# A minibinder against the transcriptional regulator MraZ

The starting design is a helical, 65-residue minibinder set against MraZ from Bacteroidota.

Target sequence: MIRFSAKHSALIDDKGRVVLPSSLKKAMGELADLPLVIEKDIYKPCLNIFPEKYWNQRLELIERQLNQFDEEDDDLLADIYENYTTVTMAPNGRINIPADFMEYAGISREVVFIGKGKSIRMWDEAQYNTAREGRKPLREMFRERLGNNPENSEG

Starting binder: SMTKLQQFAQLVKDNPGLTMDEFQDFIRSAMRERGFSEKAVQELLDEVDEYDLDTLKKIVIEEAQ

Binder L5, F8, F23, L44, V48, I59 and V60 cover a hydrophobic patch formed by target M141, F142 and L146. Around it, acidic binder residues pair with target arginines and a lysine. Every verdict on binding here is computed from predicted structures; nothing is measured.

Mutations are always in the binder, and each variant is compared with the reference, the best design so far.

## Around the target's F142 helix

Does E63->W, replacing a glutamate paired with target R139 and R143, help or harm? It harms predicted binding. Tryptophan touches target L138, R139 and F142, but the salt bridges go, and its bulk may displace binder L5 and I59, which lose contacts.

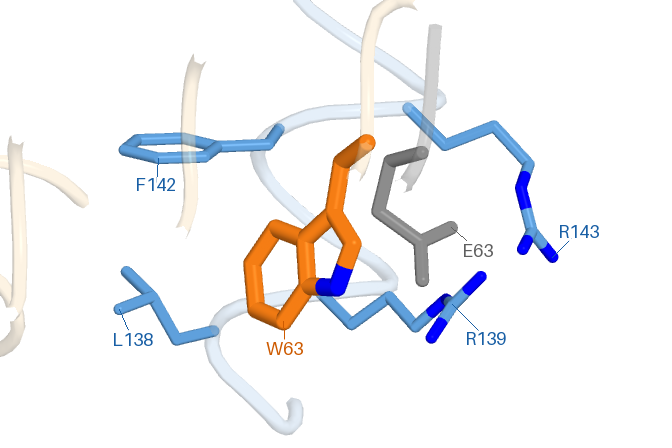
E63->W beside target L138, R139, F142 and R143, with the old side chain gray, the new orange and target residues blue. Dashes in these pictures mark polar contacts in a single prediction; the text counts only contacts that most of the models share.

The backbone of binder A40 hydrogen-bonds to target R145. Is A40->E deleterious? No, it is predicted to be neutral. The bond persists, and glutamate adds no contact.

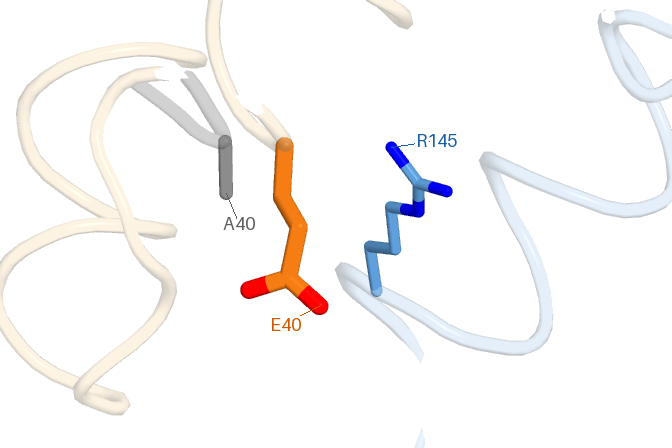
A40->E beside target R145.

Binder L5 and F23 both touch target F142, and L5 also meets L146 and G147. What do L5->F and F23->R do to binding? They greatly weaken it in the model. No reliable pose emerges; crowding or a buried charge could be responsible.

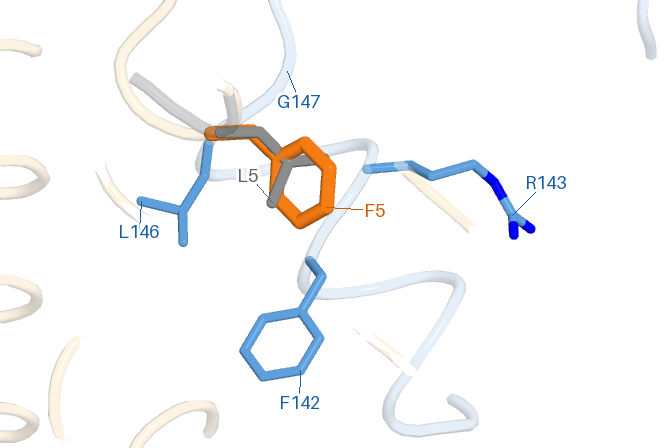
L5->F, overlaid on the reference pose, near target F142, L146 and G147.

## Helix 3 and the flanking contacts

Binder R34 bonds to target R145's backbone, E50 meets target K7, I114, Y128 and R132, and V60 touches target F142. What's the verdict on R34->Y, E50->D and V60->L? Unfavourable, with weaker predicted binding. The pose shifts: D50 pairs with target K44 and R135, while contact with target R3 disappears. No single mutation can be blamed.

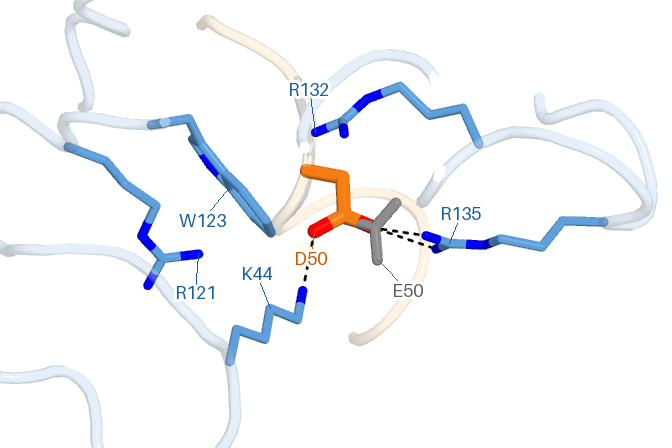
E50->D near target K44, R132 and R135, with the old binder overlaid on the new pose.

Binder D49 bonds to target A6 and K116, and Y51 rests against target L138. Is a variant with R34->Y, D49->T and Y51->V worse than the reference? Yes, it is predicted to be worse. Y34 lies along target L146 and N148 to P150, but T49 forfeits the salt bridge and V51 only grazes L138, losses that may outweigh the gain.

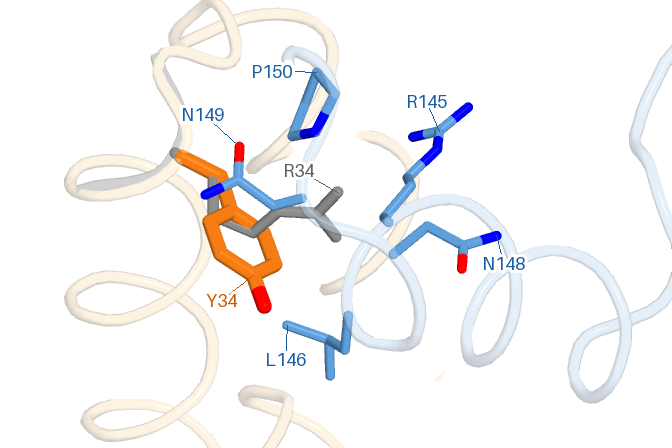
R34->Y near target R145, L146 and N148 to P150, with the old binder overlaid on the new pose.

Binder D46, E50 and E63 form salt bridges with target K116, R132 and the R139/R143 pair, respectively. What is the expected effect of D46->Y, E50->L and E63->Q? They are expected to enhance binding, and this becomes the reference. In a shifted pose, Y46 lies against target K44 and R135, L50 against target K44, W123 and R132, and Q63 hydrogen-bonds to R143. Lysine and arginine have long hydrocarbon stems that may welcome nonpolar partners, though the credit cannot be divided.

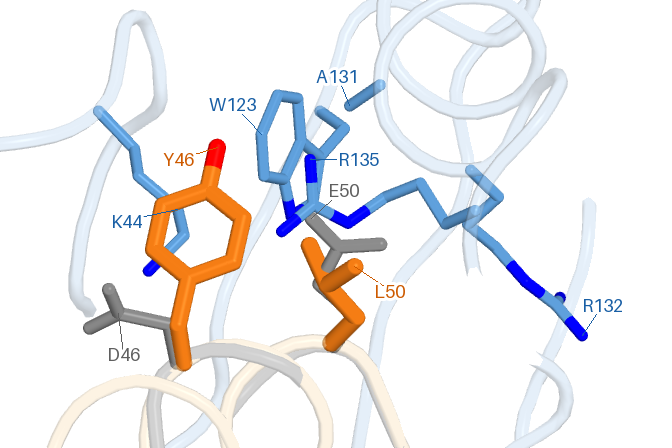
E50->L and D46->Y near target K44, W123, R132 and R135, with the old binder overlaid on the new pose.

Binder G17's backbone now bonds to target R3, while D49, near Y46, pairs with target K44, K116 and R121. Do G17->E, Y46->W and D49->E help or harm? They harm predicted binding severely. The binder cannot be placed with confidence, so lost glycine flexibility and oversized side chains remain guesses.

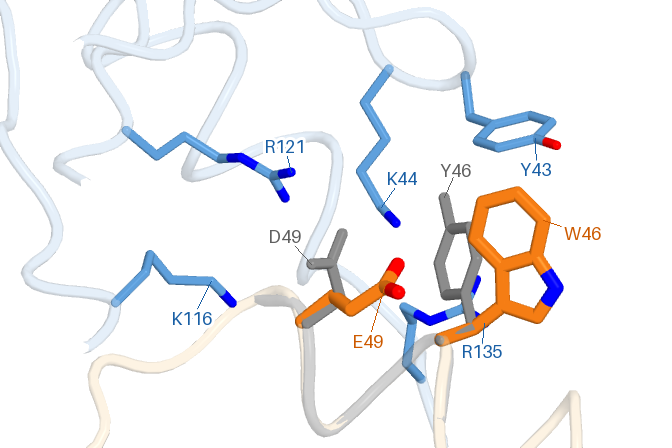
D49->E and Y46->W, overlaid on the reference pose, near target K44, K116, R121 and R135.

## In and around the loop after helix 3

Binder D52 touches target A6 and hydrogen-bonds to its backbone. Is D52->S deleterious? Yes, according to the prediction. Serine keeps the touch but loses the bond, and binder D54 loses its bond to target S5, suggesting that aspartate helps position this loop.

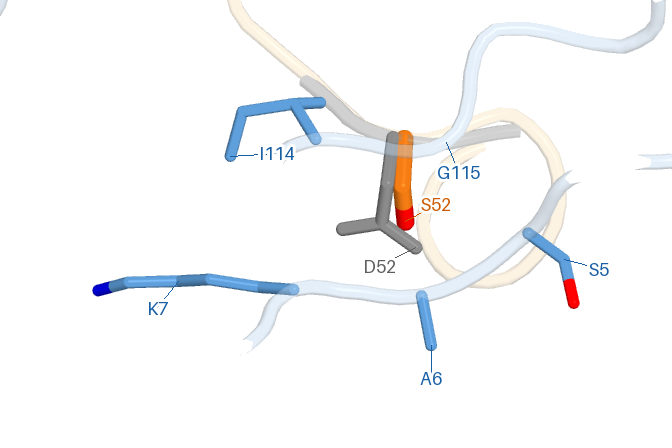
D52->S beside target S5, A6 and K7.

Binder E47 pairs with target R135, L50 touches target W123, and Y51 touches target R132 and L138. What do E47->R, L50->D and Y51->F do? They weaken modelled binding. R47 puts positive charge beside R135, and D50 leaves W123 while pairing with target K44; either could hurt. F51 retains the ring contacts.

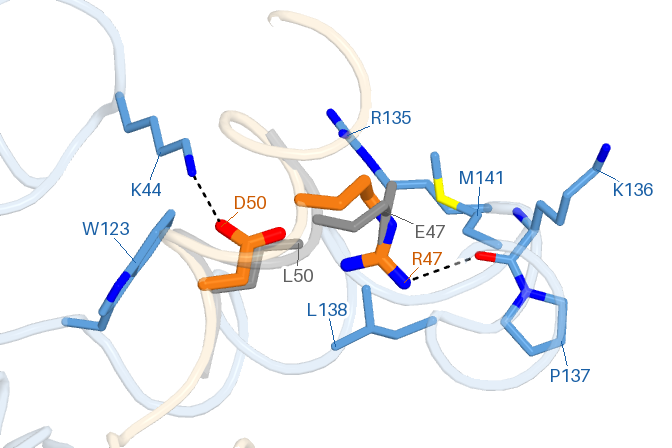
L50->D and E47->R near target K44, W123, R135 and M141.

Binder L53 and target G115 share a backbone hydrogen bond. What's the verdict on L53->I? Unfavourable, with weaker computed binding. The bond survives, so the contacts do not explain the result.

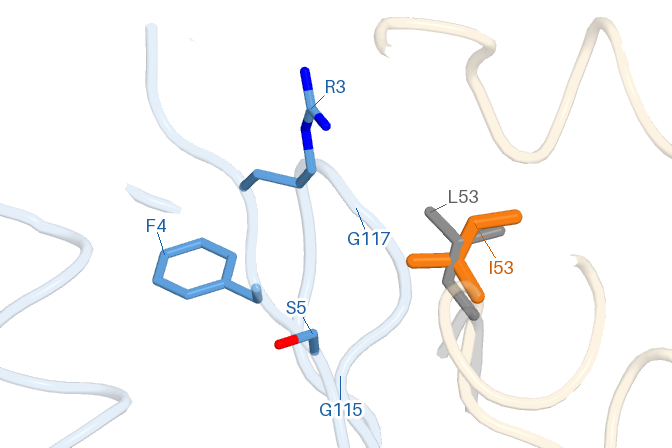
L53->I near target F4, S5 and G115.

Binder Y51 leans on target R132 and L138. Is the Y51->Q variant worse than the reference? No, it is predicted to bind better and takes over as reference. Q51 keeps a backbone bond to target K116, while binder L53 and D54 gain backbone bonds with target S5. Removing the ring may let this stretch settle, although the earlier valine, among other mutations, brought no net gain.

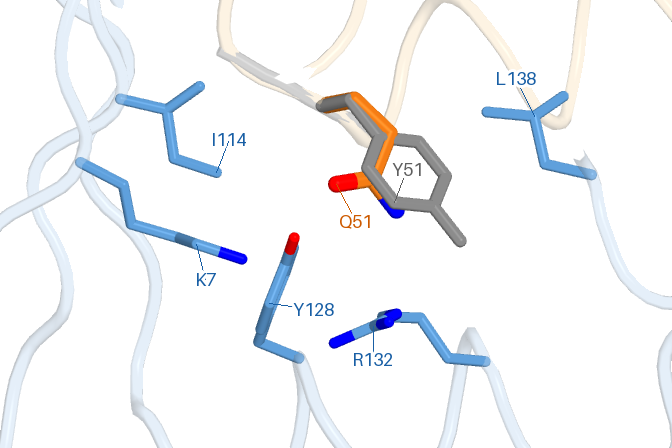
Y51->Q near target K7, I114, Y128, R132 and L138.

Binder E47 touches target M141 and pairs with target R135. What should be expected of E47->K? It is expected to diminish binding. Lysine exchanges those contacts for a bond to target R132's backbone, and binder Y46 loses R135. Positive charge probably suits this arginine-rich area poorly.

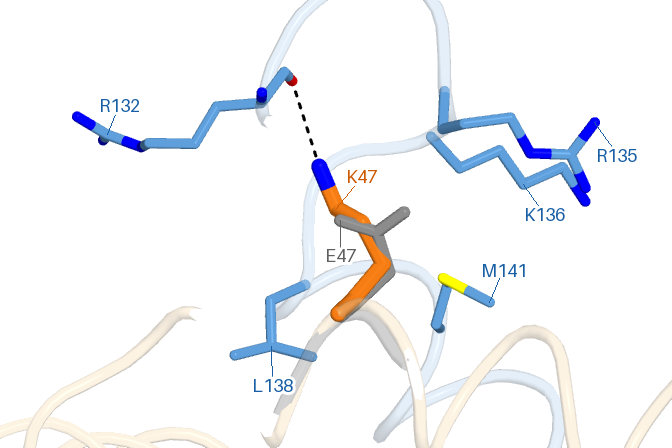
E47->K near target R132, R135 and M141.

## The hydrophobic patch and its borders

Binder R34 meets target R145 and L146, I59 touches target L138, R139 and F142, and E62 pairs with R139. Do R34->Y, I59->L and E62->P help or harm? Neither, really, in the prediction, so the reference stays. L59 preserves its contacts, and Y34's reach to target N148 through P150 may offset the bonds lost by binder positions 62 and 63.

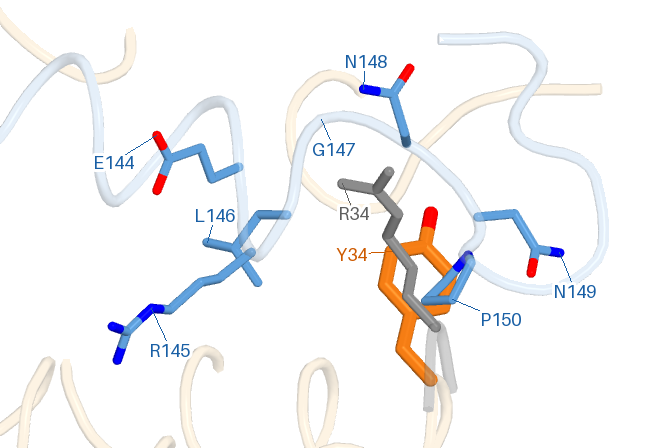
R34->Y beside target E144 to P150.

Binder A40 still bonds to target R145, and E47 to target R135. Are A40->I and E47->S deleterious? No, they are predicted to be advantageous, and both enter the reference. I40 adds side-chain contact with R145, S47 touches target L138, and binder M20 gains a backbone bond with target K116. The E47 salt bridge appears dispensable here, though either mutation could drive the gain.

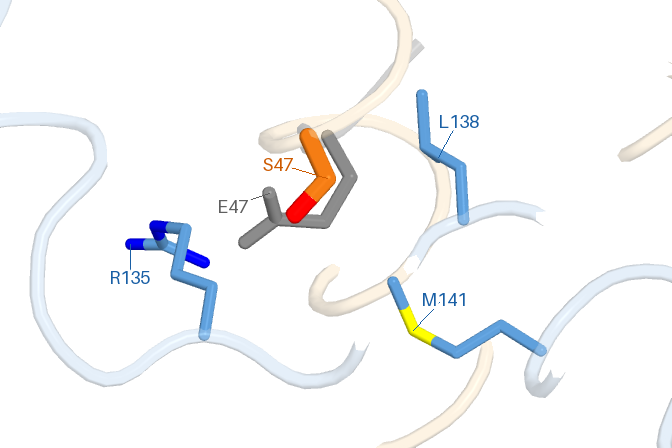
E47->S near target R135, L138 and M141.

Binder L44 sits against target M141 and F142, and Q63 against target R139 and R143. What do L44->A and Q63->E do? They sharply weaken predicted binding. E63 regains its salt bridges, but A44 cannot reach F142, and binder E43 loses target M141 and R145. A gap in the hydrophobic patch is the likelier cause, though it is not isolated.

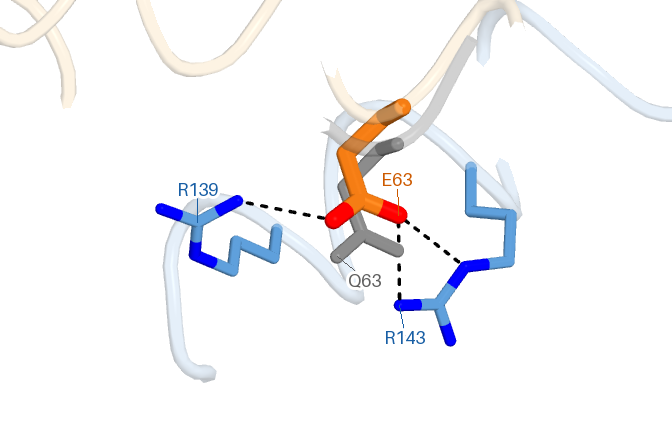
Q63->E beside target R139 and R143.

Binder T19 touches target G117, and D49 pairs with target K44, K116 and R121. What's the verdict on T19->L and D49->V? Very unfavourable, with far weaker predicted binding. No dependable pose remains. Removing the basic cluster's acidic partner is a plausible cause, but L19 may contribute.

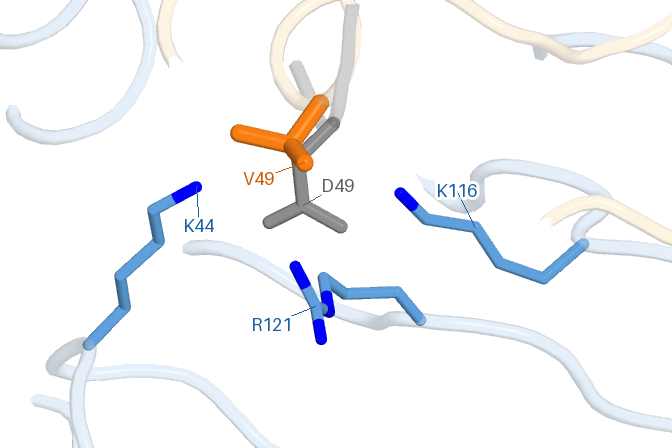
D49->V, overlaid on the reference pose, near target K44, K116 and R121.

Binder A30 just brushes target L146, while L44 and V60 cover target F142. Is a variant with A30->H, L44->D and V60->D worse than the reference? Yes, it is predicted to be far worse. Its placement is uncertain, but burying carboxylates against a nonpolar patch is probably costly.

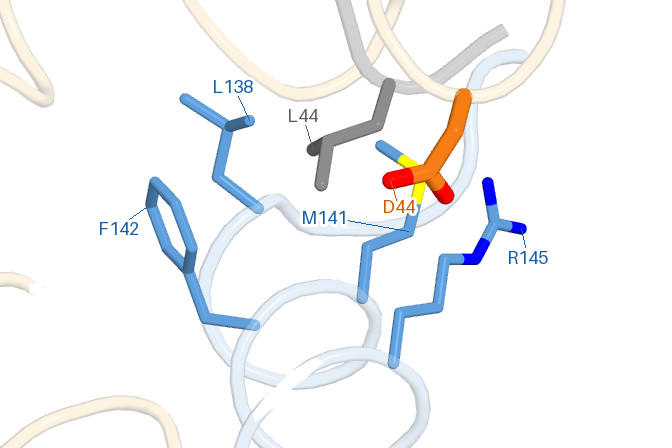
L44->D, overlaid on the reference pose, near target L138, M141, F142 and R145.

## The whole interface

The best design carries A40->I, D46->Y, E47->S, E50->L, Y51->Q and E63->Q. Its interface is confidently modelled, and it is predicted to bind far better than the start.

Final binder: SMTKLQQFAQLVKDNPGLTMDEFQDFIRSAMRERGFSEKIVQELLYSVDLQDLDTLKKIVIEQAQ

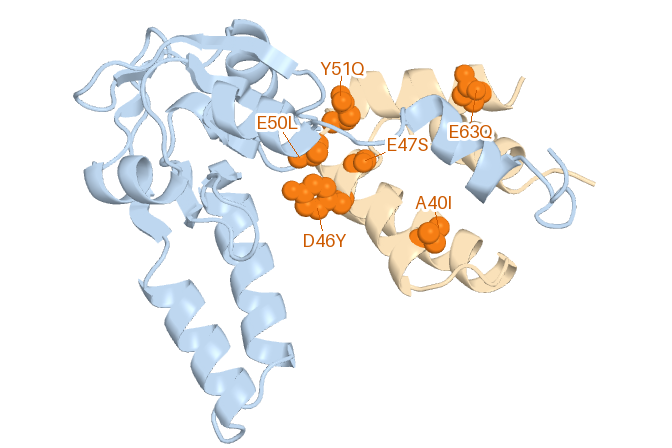
The final complex, with the target pale blue, the binder pale orange and mutated side chains as orange spheres.

The predictions favour hydrophobic cover for target M141, F142 and L146, supplied by binder L5, F23, L44, I59 and V60. They favour aspartate at binder position 49, facing target K44, K116 and R121, and keeping binder D52 and L53 beside target S5 and A6.

Elsewhere, this basic target does not need an acid opposite every charge. The favoured binder has a polar Q51 and, with support only from combined mutations, nonpolar I40 and L50, aromatic Y46, small S47 and neutral Q63. The predictions discourage positive charge at binder position 47, tryptophan at 63 and isoleucine at 53. Less directly, they argue against replacing D49, shrinking L44 or putting charge into the hydrophobic patch.